Student: The target is a HicB family antitoxin from a type II toxin-antitoxin system of Photobacterium kishitanii: MKYLYPVAIELGDEKTAYGVCFPDLDGCFTAGDTYDEALINAPDAIDMYLEDLADNGKTPPIPTKIEAHINDPEYVVFLWSIIEIDVSPYMGGQ

The starting binder is a nanobody, numbered sequentially along its chain: QVQLQESGGGLVQAGGSLRLSCAASGNISSTDVFGWYRQAPGKERELVAGIAHFGNAKYADSVKGRFTISRDNAKNTVYLQMNSLKPEDTAVYYCAVRQFSRSYGRGPIYYWGQGTQVTVSS

Modelled complex:
């Protein structure tokens, strides 16, 4: 079973990292020193977050669409992307 | 390492206008995202407007069409123009910046100003 999570990416520079936010995963963040690194780090951040939810008896949040967030002041971002995650490991009480 | 100072708050009648300013200093980046938050007594702090370097701005539904956020990158200053003010807009208004630091963990760091009171009388 695979979910497609939207990912909001903030611009970075010499002083700051490319920040990664996940609208459907409250409190989940990652970053990278480049755009590519931020995208590479995003799946691992999602997996860690979903594992923590599963440890507390919670299932993966159902993904929303990017369109739901384009007017949200929380996401004044450089660009949006989508990350596919195999959520099967997190769907049971095991 | 980021310091924010708000100004421009005060008492205003319903239907009036105010302009808040947020002067930023310290380790500021042009890619930093600035936001205006507000907190009314007994309520949680809420984000009302955000702006990035590109000039793109977003607003909470409760203020859309009445508030305008803007940014002067040369002065490292962010403004909130508040028009058609309502008693419900009464709150302490905070400027904040969110940074993803290269030197620290992967989560954001928030820097906050001390706040400026806005009181809208009927």
């Amino acid at each position: 079973m695979k979910y497609l999570y939207p990912v909001a990416i903030e611009l970075g520079d010499e002083k700051t990292a490319y920040g990664v936010c996940f609208p459907d995963l409250d409190g989940c963040f990652t970053a990278g020193d480049t755009y590519d690194e931020a995208l590479i780090n995003a799946p691992d951040a999602i997996d860690m977050y979903l594992e923590d939810l599963a440890d507390n008896g919670k299932t993966p949040p159902i993904p929303t669409k990017i369109e739901a967030h384009i007017n949200d002041p929380e996401y004044v971002v450089f660009l949006w992307s989508i990350i596919e995650i195999d959520v099967s490991p997190y769907m049971g009480g095991q | 390492q980021v310091q924010l100072q708000e100004s421009g708050g005060g008492l205003v009648q319903a239907g009036g206008s105010l302009r808040l300013s947020c002067a930023a200093s310290g380790n500021i980046s042009s890619t930093d995202v600035f936001g205006w938050y507000r907190q009314a007594p007994g309520k949680e702090r809420e984000l009302v407007a955000g702006i990035a370097h590109f000039g793109n701005a977003k607003y909470a539904d409760s203020v859309k069409g009445r508030f305008t956020i803007s940014r002067d990158n040369a002065k490292n200053t962010v403004y909130l123009q508040m028009n058609s003010l309502k008693p419900e807009d009464t709150a302490v208004y905070y400027c904040a910046v969110r940074q993803f630091s290269r030197s620290y963990g992967r989560g954001p760091i928030y820097y906050w100003g001390q706040g400026t009171q806005v009181t809208v009388s009927s």

Where does it sit?

Tutor: On the target's strand and loop from E10 to C21, the stretch from F29 to D33, and the loop around P73. All structures and changes in binding here are computed, and none is confirmed by measurement.

Student: How would the binder fare with D32->L in CDR1 and R102->K in CDR3?

Tutor: Likely better, so this becomes the current lead. K102 keeps arginine's hydrogen bond to the target's D13 backbone but loses the salt bridge to D33. L32 makes no lasting contact, while the binder's S30 gains a bond to D13. Shedding an aspartate near an acidic surface may help, but neither substitution is tested alone.

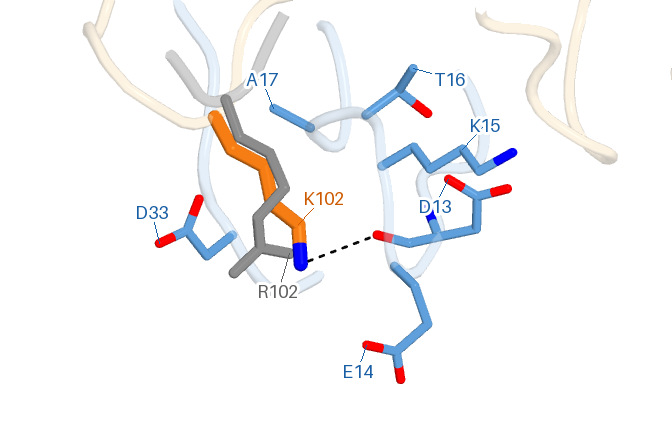
R102->K beside target D13, T16 and D33, with the old side chain gray, the new one orange and target residues blue. Dashes in these pictures mark polar contacts in a single prediction; the text goes by what most predictions agree on, which may be fewer bonds.

Student: Is G50->N in CDR2 with F100->Q a gain, a loss or neutral?

Tutor: A large predicted loss, with no reliable placement of the binder. G50 only grazes the target, but F100 lies against its A17, G19, C21 and F29. Polar glutamine plausibly suits that greasy patch poorly, though N50 may contribute.

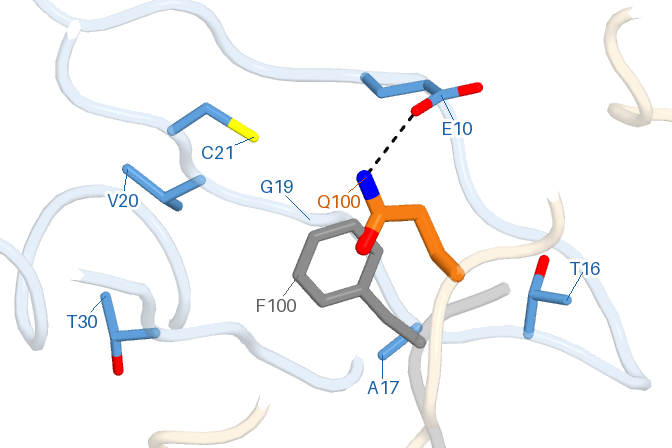
F100->Q near target A17, G19 and C21.

Student: Do A52->W and K58->F in CDR2 give a stronger or weaker binder?

Tutor: Much weaker in the prediction, which finds no convincing complex. A52 just brushes the target's V76, while K58 bonds to the I70 backbone and lines that loop. Phenylalanine cannot make that bond, and tryptophan may crowd the site.

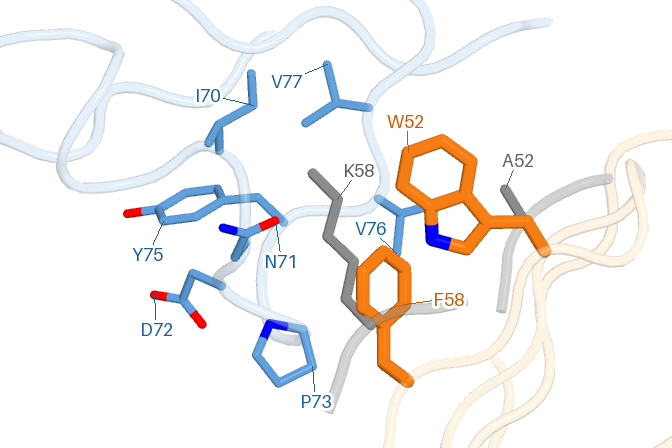
K58->F and A52->W near target I70, P73 and V76.

Student: What if it carries K58->N and Q99->R?

Tutor: Likely far worse than the current lead, with no dependable binding arrangement. Both positions touch the target beforehand, K58 along the P73 loop and Q99 at T16, so either could be responsible.

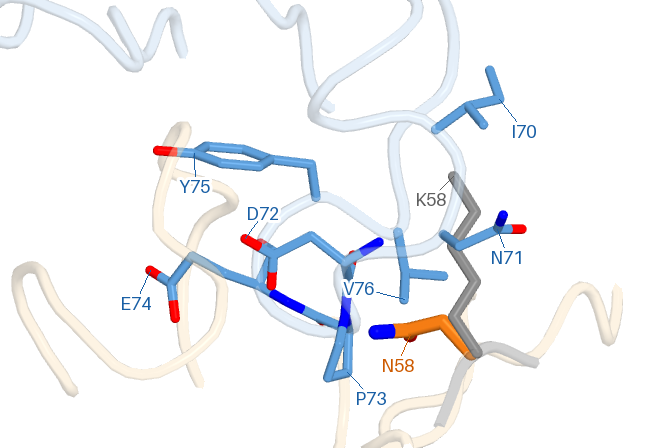
K58->N laid onto the earlier design's pose, beside target I70 to V76.

Student: How would you label S29->N in CDR1 with P108->A in CDR3?

Tutor: A large computed loss, leaving the binder's position uncertain. S29 hydrogen-bonds to the target's D13 and T16, and P108 rests against its F29. Alanine may also loosen CDR3, but the effects cannot be separated.

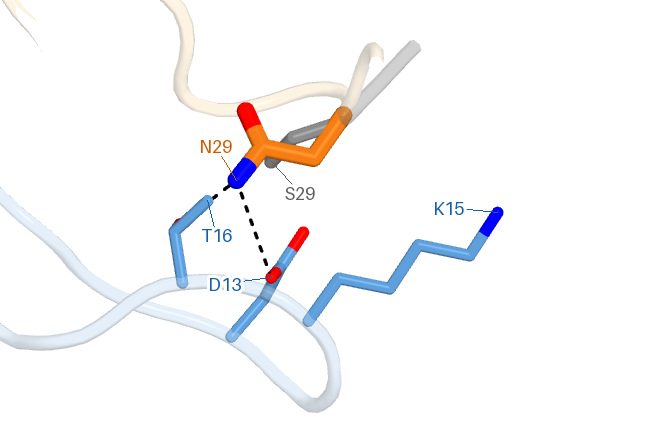
S29->N near target D13, K15 and T16.

Student: Stronger or weaker with F100->W and R106->N?

Tutor: Predicted stronger, making this the current lead. W100 retains most of phenylalanine's contacts and adds hydrogen bonds to the target's E10 and, through its backbone, T16. An indole offers both a broad ring and a donor, which may suit this patch. R106 has already lost its hold on the target, and N106 only skims F29, but its share is unknown.

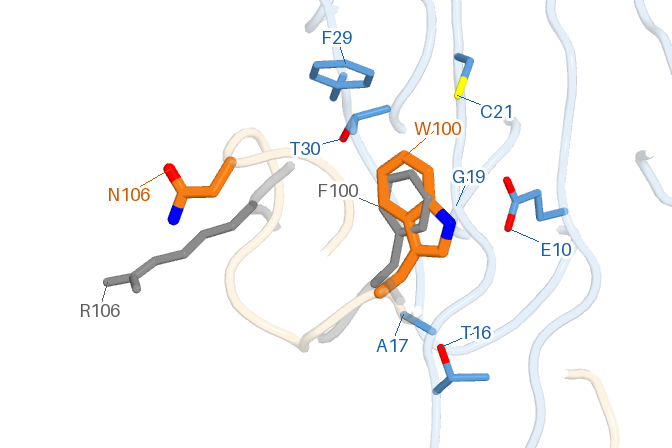
F100->W and R106->N near target E10, A17 and F29.

Student: How would K102->Y fare?

Tutor: Likely better, and it is carried forward. In the preceding lead, lysine merely grazes the target's D33. Tyrosine lies across T16, A17 and D33 and bonds to the backbone of D13 and T16. A ring with a hydroxyl seems to fill this spot better than a flexible cation.

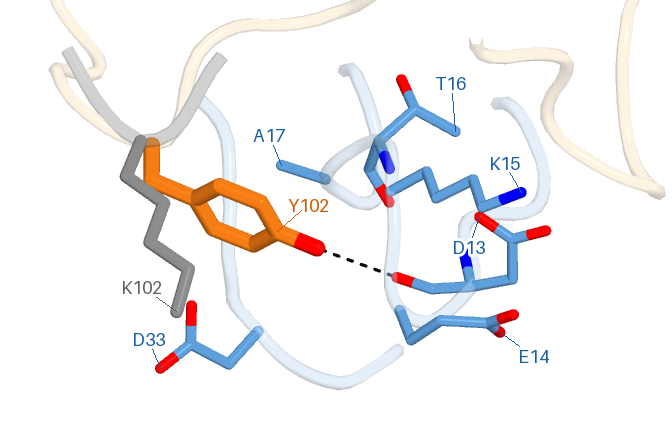
K102->Y beside target D13, T16, A17 and D33.

Student: Gain, loss or neutral for S29->Y?

Tutor: A large predicted loss. Serine's hydrogen bond to the target's D13 gives way to a ring contact with K15. Backbone bonds from the binder's I28 and S30 also vanish, suggesting that the bulk disturbs CDR1.

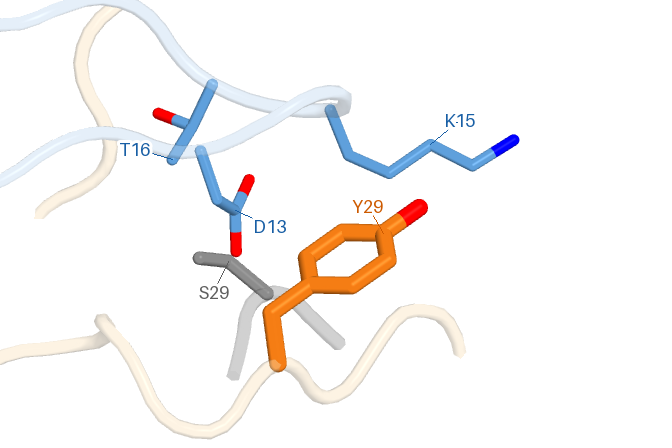
S29->Y near target D13, K15 and T16.

Student: Is K58->N alone stronger or weaker?

Tutor: Neither: it is modelled about on par, so the lead keeps K58. Asparagine preserves the bond to the target's I70 backbone and most loop contacts, so the charge appears dispensable. That casts suspicion on Q99->R in the earlier pair, although the background differs.

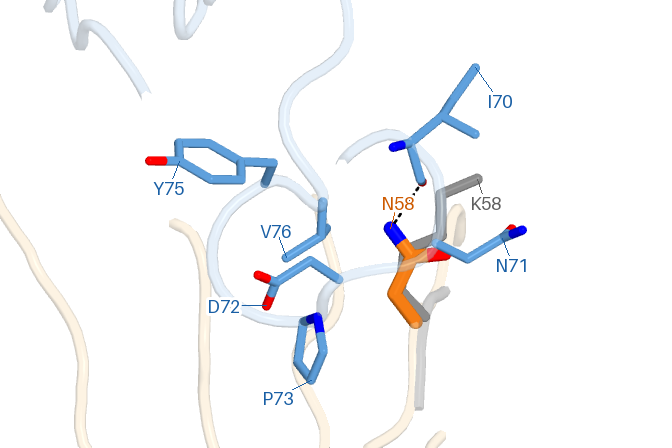
K58->N beside target I70, N71, P73 and V76.

Student: Suppose it carries S29->G and, in CDR3, G105->R?

Tutor: Likely worse. Glycine lacks the hydroxyl that bonds to the target's D13, and the binder's S30 loses a bond there too. Position 105 goes from brushing the target's F29 to touching A45, and the binder's T31 gains bonds to D13, apparently without compensating.

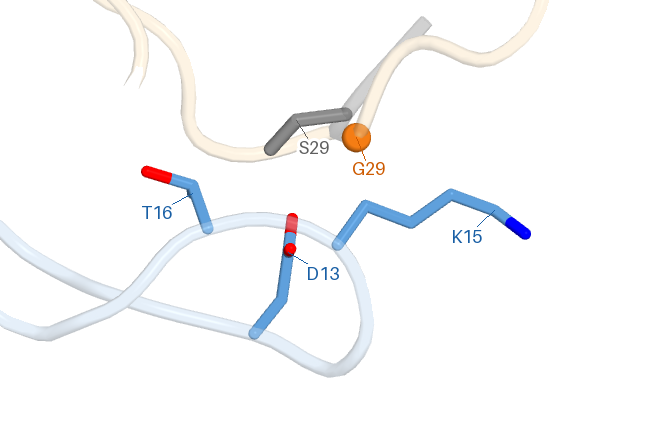
S29->G near target D13, K15 and T16.

Student: Which label fits Y59->N in CDR2?

Tutor: A large predicted loss, with no trustworthy complex. Y59 has only glancing contact with the target's N71 and P73, so contacts do not explain this. The ring may support the nanobody's own structure.

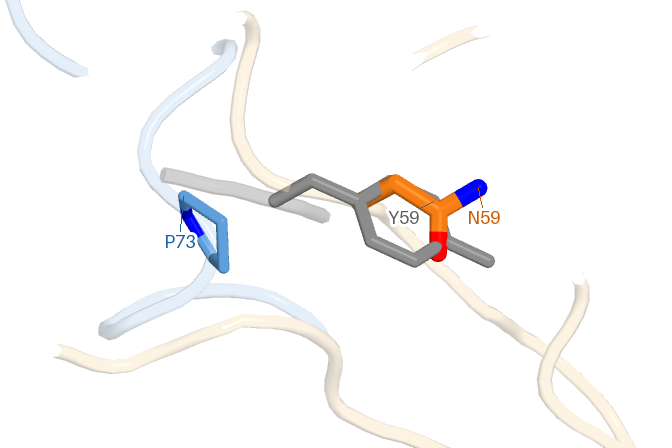
Y59->N near target P73.

Student: Does S29->K strengthen or weaken binding?

Tutor: It is expected to weaken it greatly. Lysine forms a salt bridge with the target's E10 but gives up the D13 bond, and the binder's N27 and I28 let go of K15. An attractive new charge pair seems not to repay the disruption to CDR1.

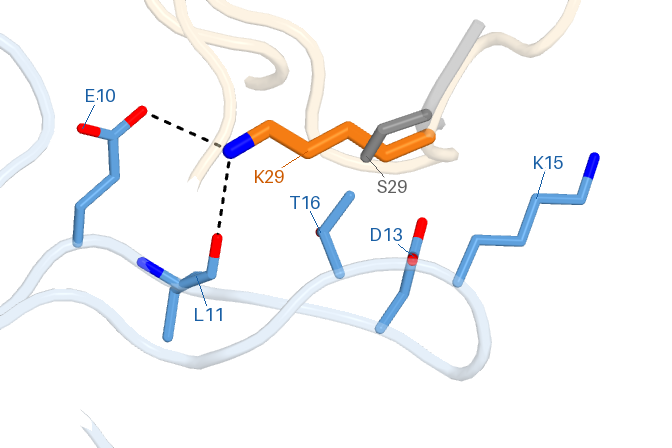
S29->K near target E10, D13 and K15.

Student: How would T31->G in CDR1 with Y102->K fare?

Tutor: Likely far worse, and the binder shifts on the target. Glycine loses threonine's bond to the target's L11 backbone and its fit against L11 to D13. Lysine trades tyrosine's bonds for one to the E14 backbone and leaves D33.

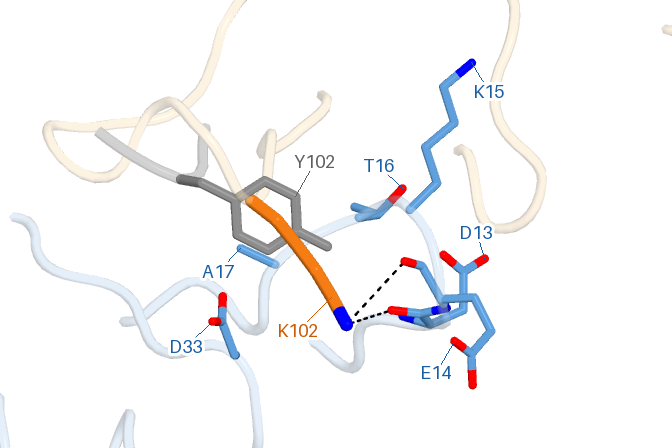
Y102->K near target D13, E14, T16 and D33.

Student: And the label for T31->G alone?

Tutor: A large computed loss by itself. G31 makes a backbone bond to the target's D13, but the L11 contacts go, as do backbone bonds from the binder's I28 and S30. Threonine's side chain probably anchors the loop.

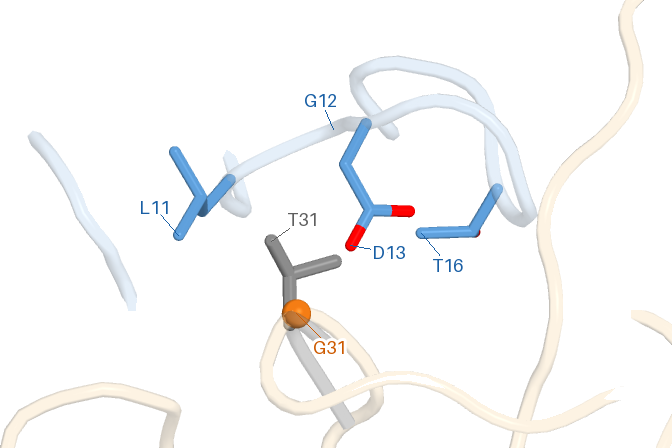
T31->G beside target L11, G12 and D13.

Student: Stronger or weaker with G107->Y in CDR3?

Tutor: Predicted much weaker. Tyrosine settles against the target's F29, which glycine hardly reaches, but the binder shifts and its N27 leaves the target's K15. The loop may need glycine's small size or backbone freedom.

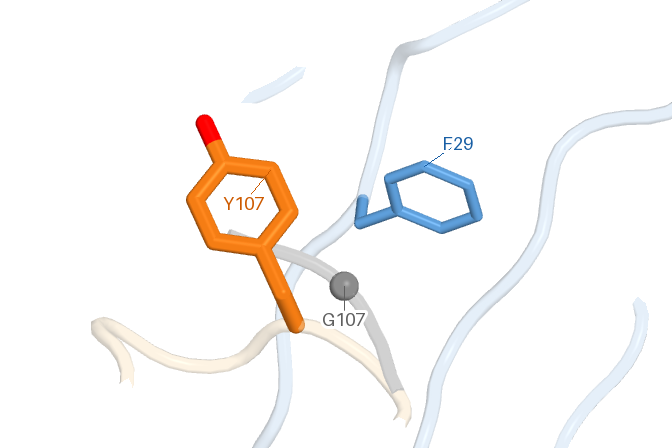
G107->Y beside target F29.

Student: What about carrying Y102->K with G107->I?

Tutor: Likely worse. Lysine keeps the bond to the target's D13 backbone but loses the T16 bond and D33 contact, while isoleucine finds no regular partner. This fits the earlier preferences at both positions without isolating either.

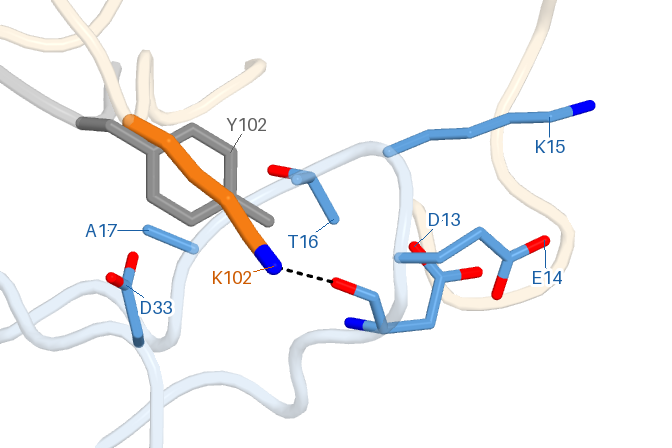
Y102->K near target D13, T16, A17 and D33.

Student: Gain, loss or neutral for L32->D with H53->Y in CDR2?

Tutor: A large predicted loss. Tyrosine loses histidine's contact with the target's L11, and CDR1 loses contacts with K15 and D13. Neither residue at 32 consistently touches the target, so any effect there is probably indirect.

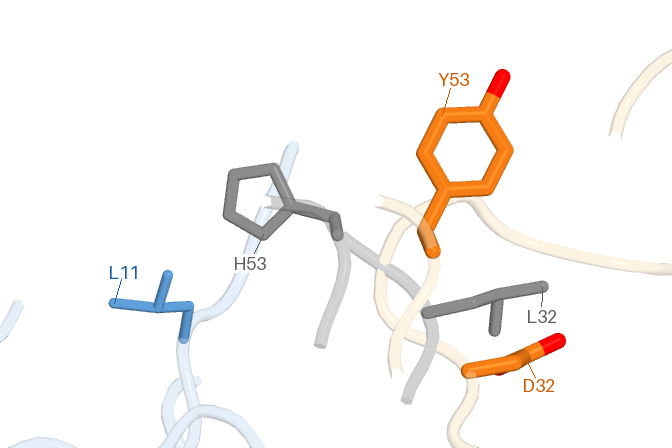
H53->Y and L32->D near target L11.

Student: Which design comes out best overall?

Tutor: The one carrying D32->L, F100->W, R102->Y and R106->N. It is predicted to bind far better than the start, with moderate confidence in the interface: QVQLQESGGGLVQAGGSLRLSCAASGNISSTLVFGWYRQAPGKERELVAGIAHFGNAKYADSVKGRFTISRDNAKNTVYLQMNSLKPEDTAVYYCAVRQWSYSYGNGPIYYWGQGTQVTVSS

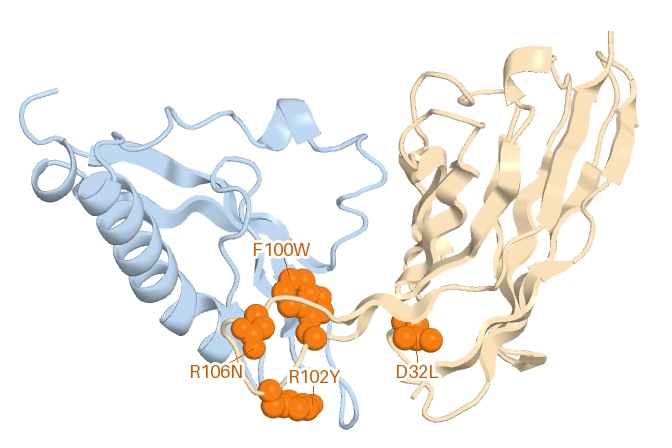
The final complex, with the target pale blue, the binder pale orange and side chains that differ from the start as orange spheres.

Student: So what does this target want from a binder?

Tutor: The predictions favor aromatics that also hydrogen-bond in CDR3: W100 on the target's patch around E10, A17 and F29, and Y102 across T16 and D33. In CDR1 they favor small hydroxyl residues, S29 and T31, holding the target's L11 to T16 loop. Position 58 seems to need a donor for the target's I70 backbone, either lysine or asparagine. The binder's R98 also pairs with the target's E10, and Y104 bonds to its D33, though neither is varied.

They argue against bulk at 29 or 107, glycine at 31 and asparagine at 59. Less certainly, since these substitutions come in pairs, they disfavor glutamine at 100, arginine at 99 and aspartate at 32. A new contact seems worth little if it unsettles the loops already holding the target.